Minibinder design against a Microvirga macro domain protein

The target was a macro domain-containing protein from Microvirga, and the sequence used may be one domain of it. The site combined a short strand with neighbouring helices and loops. All structures and binding outcomes described here were computed, and none was measured.

Target sequence: MIREIRGNALQTEAMVIGHGTNCIGAMGKGFAEAIAETWPHVKREFKCLHSSVPTIRGTRPNTSVAPSLLGTVQFVGVTEVGLRRRLRPNLAAIANLFIQLEVGTDRRRVEYDAVRSSLTSSRDQMLAGIILDSRRPDEVIHPTSLALPRIGAGLSGGDWPTIRAIIDEVFRASPIDVTIYVQ

Starting minibinder, 63 residues: MVTVLQILDEILRQSKIDARVLYLASRPEGDRVVVVAILEDENGNRQYRVFTFAKSELSRRRR

The two are predicted to dock like this:
Amino acid sequence: MIREIRGNALQTEAMVIGHGTNCIGAMGKGFAEAIAETWPHVKREFKCLHSSVPTIRGTRPNTSVAPSLLGTVQFVGVTEVGLRRRLRPNLAAIANLFIQLEVGTDRRRVEYDAVRSSLTSSRDQMLAGIILDSRRPDEVIHPTSLALPRIGAGLSGGDWPTIRAIIDEVFRASPIDVTIYVQ
Amino acid sequence: MVTVLQILDEILRQSKIDARVLYLASRPEGDRVVVVAILEDENGNRQYRVFTFAKSELSRRRR
Repeated sequence: MIREIRGNALQTEAMVIGHGTNCIGAMGKGFAEAIAETWPHVKREFKCLHSSVPTIRGTRPNTSVAPSLLGTVQFVGVTEVGLRRRLRPNLAAIANLFIQLEVGTDRRRVEYDAVRSSLTSSRDQMLAGIILDSRRPDEVIHPTSLALPRIGAGLSGGDWPTIRAIIDEVFRASPIDVTIYVQ
Repeated sequence: MVTVLQILDEILRQSKIDARVLYLASRPEGDRVVVVAILEDENGNRQYRVFTFAKSELSRRRR
């Protein structure tokens, strides 16, 4: 089931929160900033992954792009960080969706094929099983619910009807419940 | 159905090293799955690896 509700995705009852990220290791604006402030270790794991893969020179000074991450998803566990009263005990992971190479508001930065690919991978991994802690590879979860803000549509310049159609396409026949949070 | 444990087992077998998978990110590519992985060997040395699996190949490994 796919539904839209008005509210804050950070207060979701879902088991996974997905959000759009980039391939330059930046998590400082928009919804990604709220994620990083709520779970600082999510930002650390995100940057650690970026620093662990091959990069090329970005278009801005002192930026490096990791093209291999585009269209993939990184799951980071958060079950041990439920410190705030509004956080749901069902929340198990953050999904960093690599939907764009670089950041900027000068043009559309989101890549629709990357949105499709990262969401498809998210769906497939949620069904097949996710390991949230590499030190405990036998602890596998199969999350059945996903919360999304309007990924790709804000600072990244994406067309929301297009992105919504991709979400519908990926999850239409899936048993995963998707809740889209709009403010 | 391909499980994350089948993916991990195949990654470790193809790598030919005694390692653990620190990070895993994946995307579909047609009838294949592309997996980006960071492996750490017993000495703490880390390697970036990219694997491509046929979905049918992985689904046959159920033991």

At the start, the binder's first helix rested V4, L5 and L8 on a patch formed by target G129, I131 and V140. Along its first strand, Y23 met target E45 and C48, A25 and R27 lay against target T72, and S26 hydrogen-bonded to target S121 and Q125. I38 on the second strand and Y48 on the third reached the region around target S52. Every mutation below was made in the binder, on the running best.

In trial 1, with V4A+S26D+R27E+I38F introduced, predicted affinity fell. The variant could not be placed reliably. Binder S26 had hydrogen-bonded to target S121 and Q125, and R27 had lain against target G71 and T72. Two acids may have been costly to bury there, but the smaller residue 4 and bulkier residue 38 could also have contributed.

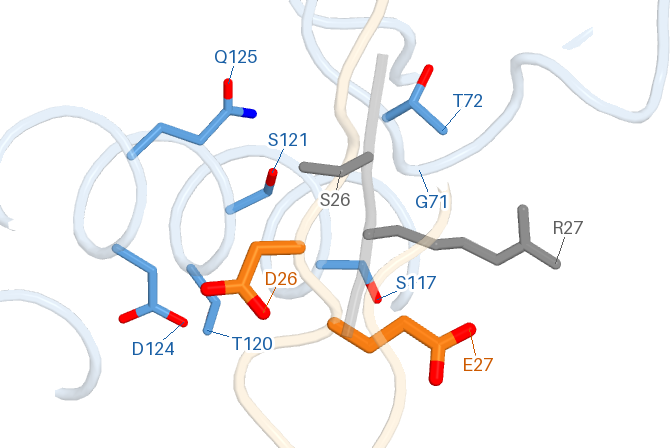
S26D+R27E laid onto the earlier pose near target T72, S121 and Q125, with old side chains gray, new ones orange and target residues blue. Only one of the repeated predictions is pictured each time, with dashes for its possible hydrogen bonds; a bond that most other predictions lack is treated as absent in the text.

In trial 2, the V4I+Y23F+R27D+R46Q variant was predicted to bind more weakly than the running best. Its pose was uncertain. Phenylalanine lacked the hydroxyl with which binder Y23 could hydrogen-bond to target E45, and position 27 again became acidic, though neither effect was isolated.

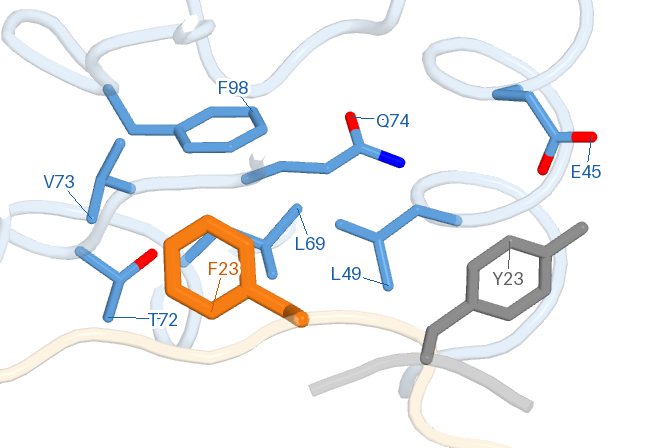
Y23F laid onto the earlier pose near target E45, L49 and Q74.

For trial 3, V4Q+R46E, computed affinity was higher, and the variant became the running best. Binder V4 had offered only nonpolar contact, whereas Q4 lay against target I130 and I131 and hydrogen-bonded to the I131 backbone. Binder R46 had no steady partner, while E46 hydrogen-bonded to target S52. Either new bond could have explained the gain.

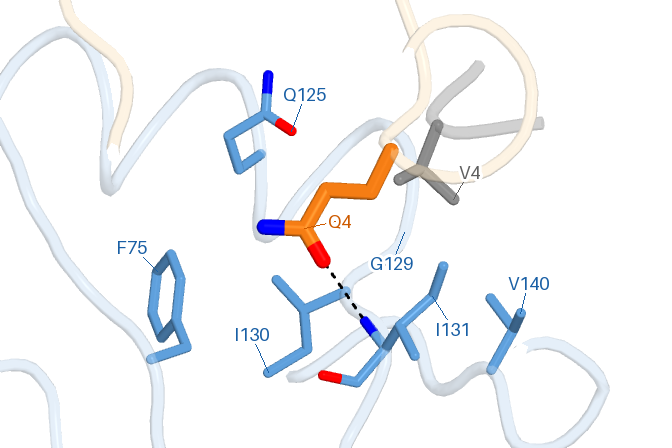
V4Q beside target G129, I130 and I131.

Introduced in trial 4, L22R compromised predicted affinity. Binder L22, on the first strand, had only grazed target S134, and no dependable pose emerged with arginine. So light a contact did not explain the loss.

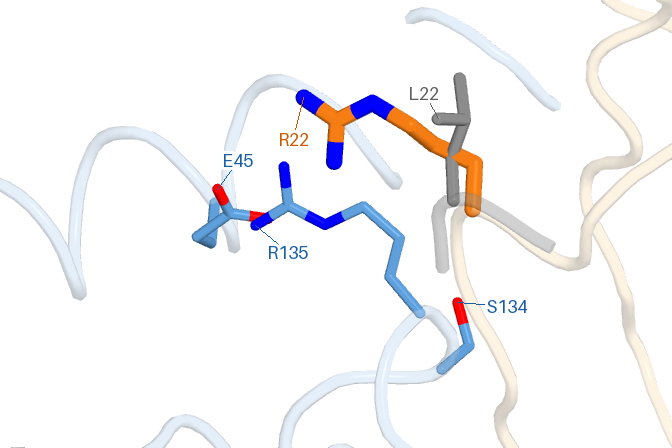
L22R with target E45, S134 and R135.

Trial 5 set Q4N+R20T+S26G+E46A against the running best, and modelled binding was far weaker. The variant had no settled placement. Glycine and alanine removed side chains that had hydrogen-bonded to target S121 and S52, and glycine may also have loosened the strand. The changes facing target I131 and R135, at binder positions 4 and 20, could not be judged separately.

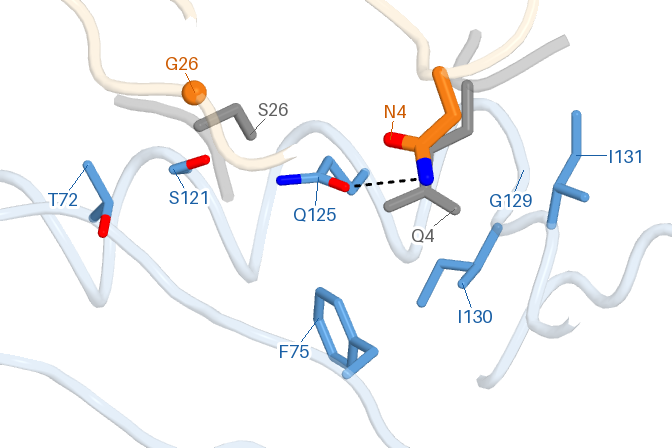
Q4N+S26G near target S121, Q125 and I131.

In trial 6, with L24A introduced, predicted affinity fell sharply. Binder L24 had only brushed target V73 and Q74, yet the alanine variant could not be positioned with confidence. The leucine may have supported the binder's own fold around the first strand.

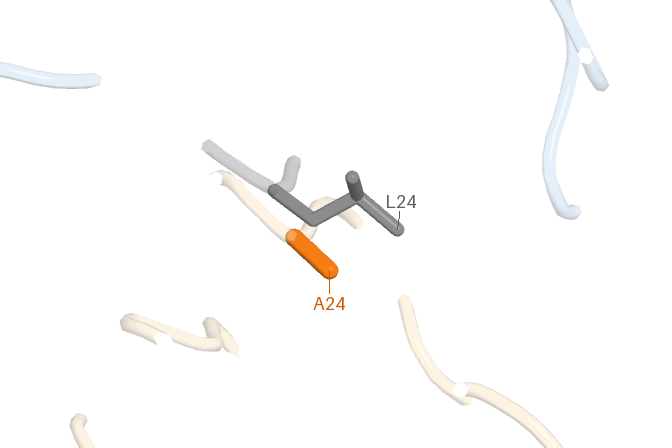
L24A, with no target residue close enough to be drawn.

In trial 7, the S26H variant was expected to bind far more weakly than the running best. The backbone of binder S26 had paired with that of target V73, and the residue also hydrogen-bonded to target S121. Histidine left the pose unresolved, plausibly because a ring did not fit where the chains came so close.

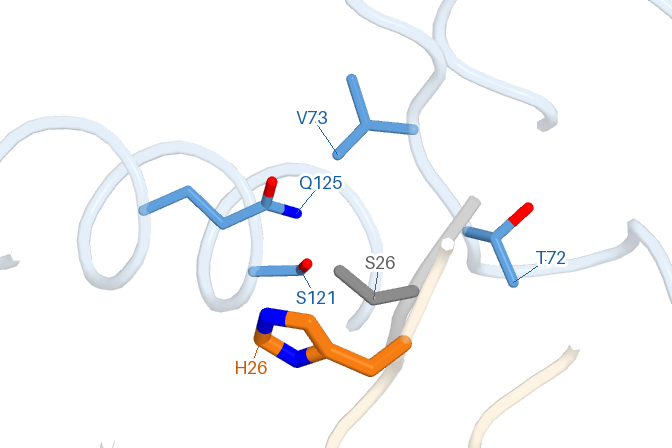
S26H among target T72, V73, S121 and Q125.

For trial 8, A25Q+R27S, computed affinity was much lower. Binder A25 had sat against target T72 and Q74, and R27 against target G71 and T72, but the variant gave no trustworthy pose. Glutamine may have crowded the target strand, or serine may have been too short to cover it.

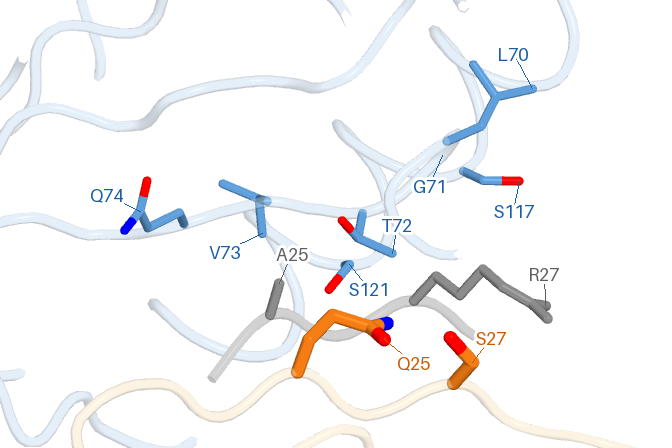
A25Q+R27S along target G71, T72 and Q74.

Introduced in trial 9, S26T greatly improved predicted affinity and was carried forward. Threonine kept serine's backbone pairing with target V73 and its hydrogen bonds to target S121, so the contacts alone did not explain the gain. Its branched side chain favors strand geometry and may have steadied this segment while retaining the hydroxyl.

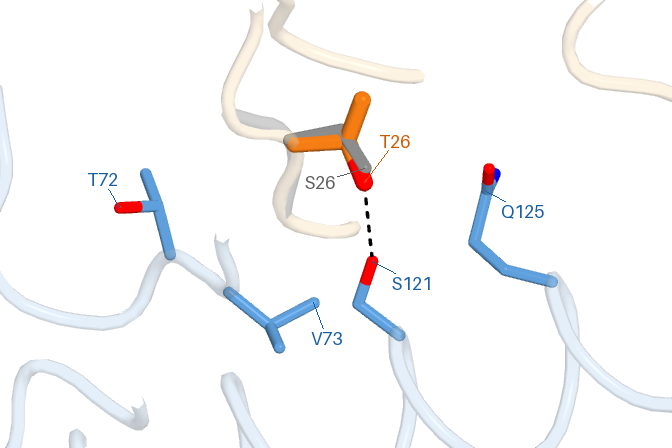
S26T among target T72, V73, S121 and Q125.

Trial 10 set L22V against the running best, and modelled binding was far weaker. Neither residue made steady contact with the target, and binder T26 even gained a hydrogen bond to target Q125. Together with L22R, this suggested that leucine mattered for packing within the binder.

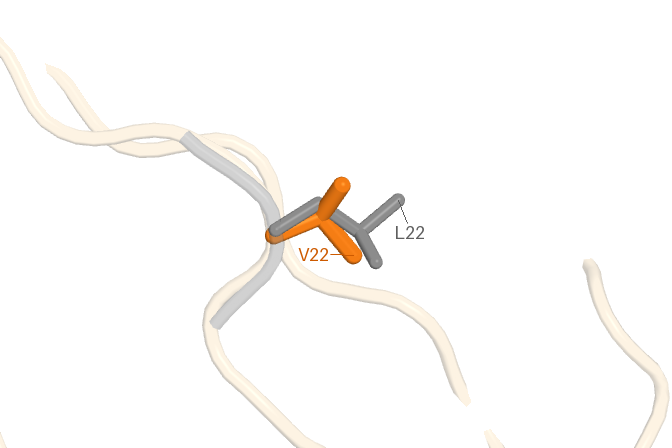
L22V, with no target residue near enough to be shown.

In trial 11, with R20E+Y23W introduced, predicted affinity fell. Binder E20 formed a salt bridge with target R135, which R20 had only skimmed. W23 kept tyrosine's contact with target C48 and hydrogen-bonded to target E45 instead of packing against it. These apparently favorable contacts did not account for the decline.

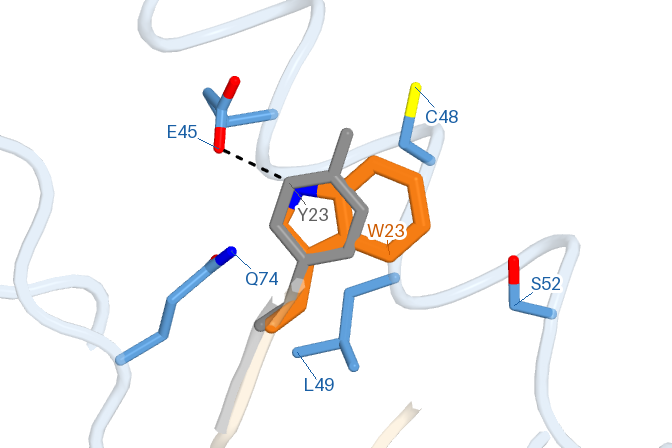
Y23W near target E45, C48 and L49.

In trial 12, the Q4S+A25I variant was predicted to bind far more weakly than the running best. Its placement was unreliable. Binder Q4 had been hydrogen-bonding to target Q125 and the backbones of G129 and I131, and serine may have lacked the reach to keep that network. Isoleucine, like glutamine earlier, may have been too large where binder A25 met target T72.

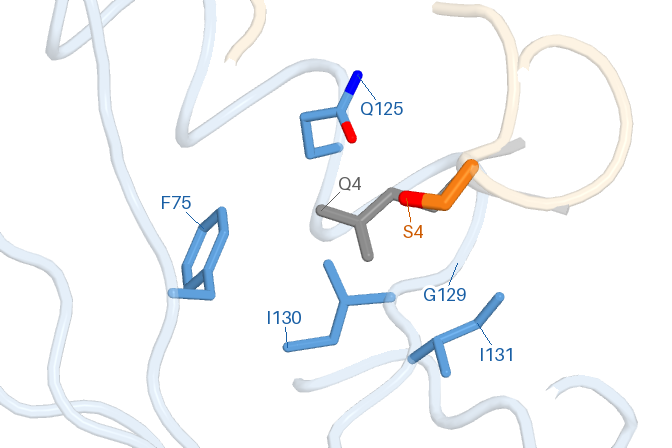
Q4S laid onto the earlier pose near target Q125, G129 and I131.

For trial 13, V2I+Y48L, computed affinity was higher, and both mutations were kept. Binder position 2 remained at the fringe, near target A128. Y48 had lain against target V53 and P54, whereas L48 met target L49 and V65, an aliphatic surface suited to leucine. Elsewhere, binder T26 gained a hydrogen bond to target Q125 and R27 bonded to the backbone of target S68 and L70, while binder T3 and P28 lost some packing. This suggested a small reseating, though neither mutation was tested alone.

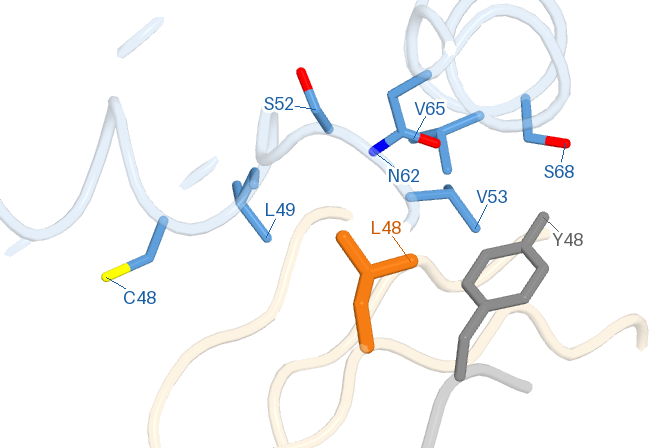
Y48L among target L49, V53, N62 and V65.

Introduced in trial 14, T3S+L24A severely compromised predicted affinity. Binder S3 sat more firmly on target A128 than T3 had, and A24, like leucine, only grazed target V73 and Q74. Binder I38 and L48 both lost contact with target L49, possibly because the smaller residue 24 let the sheet shift.

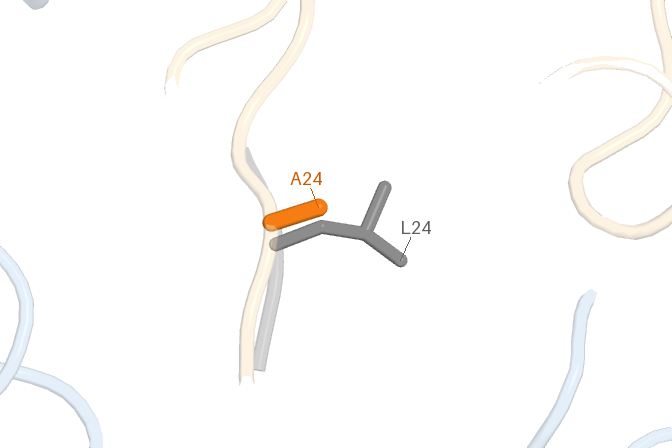
L24A, with no target residue within drawing range.

Trial 15 set T3S alone against the running best, and modelled binding was weaker. The closer contact with target A128 reappeared, as did added backbone hydrogen bonds to target G129 and S134, leaving the loss unexplained. Packing on target L49 survived, however, which pointed to L24A as the source of the extra damage in trial 14.

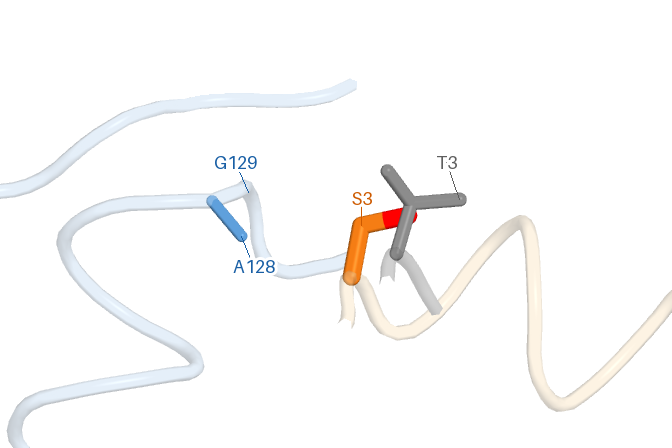
T3S beside target A128 and G129.

In trial 16, with Q4N+L5K+L24M+I38V introduced, predicted affinity rose, and all four were carried forward. Binder N4 preserved glutamine's hydrogen bonds to target Q125 and the I131 backbone, and V38 stayed on target C48 and L49. M24 lightly reached target L49, K5 largely withdrew from target I131, and binder L8 gained contact with target S134. No single mutation could be credited.

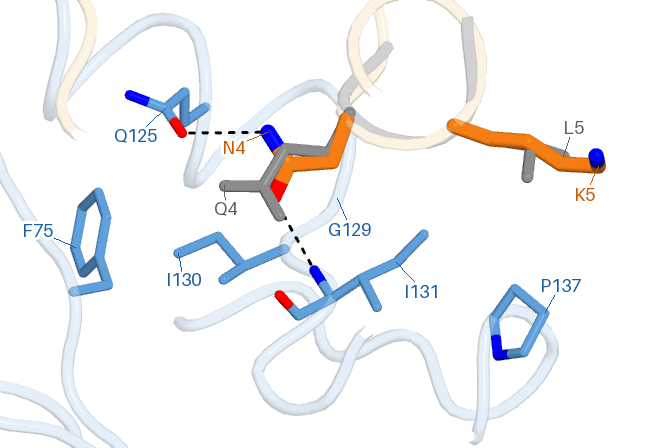
Q4N+L5K near target Q125, I130, I131 and P137.

In trial 17, the T3S+M24A variant was expected to bind far more weakly than the running best. Binder S3 again settled on target A128, while A24 lost methionine's light contact with target L49. Binder T26 lost hydrogen bonds to target S121 and Q125, and L8 left target S134. This fitted a supporting role for a large residue 24, although T3S probably contributed too.

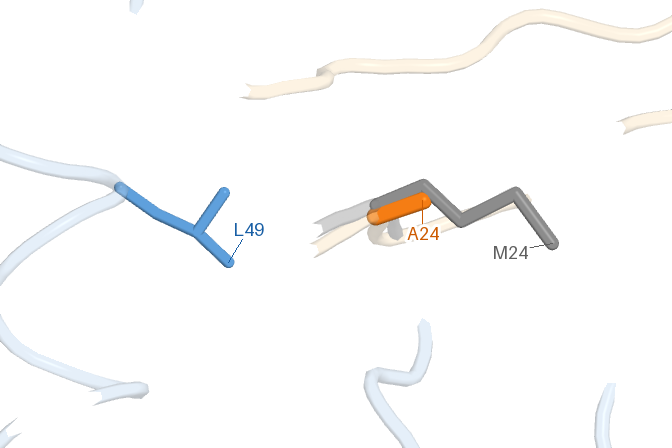
M24A with target L49.

The best design overall came from trial 16. It carried V2I+V4N+L5K+L24M+S26T+I38V+R46E+Y48L relative to the start and was predicted to bind far better, with a confidently modelled interface.

Final sequence: MITNKQILDEILRQSKIDARVLYMATRPEGDRVVVVAVLEDENGNEQLRVFTFAKSELSRRRR

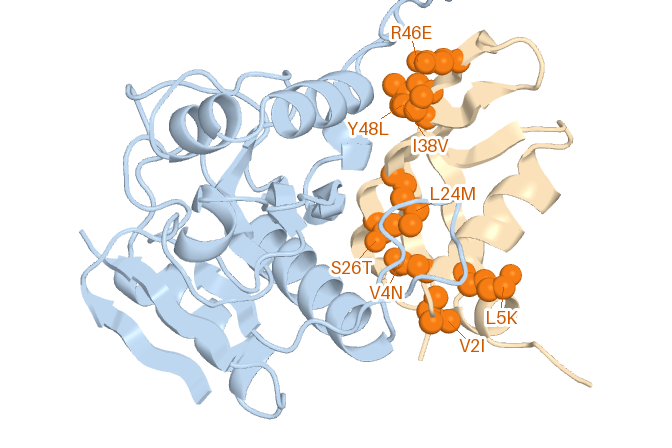
The whole final complex, with the target pale blue, the binder pale orange and side chains that differ from the start as orange spheres.

Overall, the predictions favored a binder whose first strand paired with the target backbone at V73. Threonine at binder position 26, hydrogen-bonded to target S121 and Q125, was the clearest single gain. Histidine there was strongly disfavored, and aspartate and glycine appeared only in losing combinations. The best designs also kept a small A25 against target T72, R27 reaching the backbone of target S68 and L70, and Y23 on target E45 and C48, although these binder positions were never changed alone.

On either side of that strand, the predictions favored designs with an amide, glutamine or asparagine, at binder position 4 to bond with target Q125 and the I131 backbone, and aliphatic residues at binder positions 38 and 48 around target L49. They also favored keeping binder T3, L22 and a long hydrophobic residue at 24, despite little direct contact. The changes to avoid were serine at 3, arginine or valine at 22 and alanine at 24, and, less certainly, bulk at 25 or an acid at 27.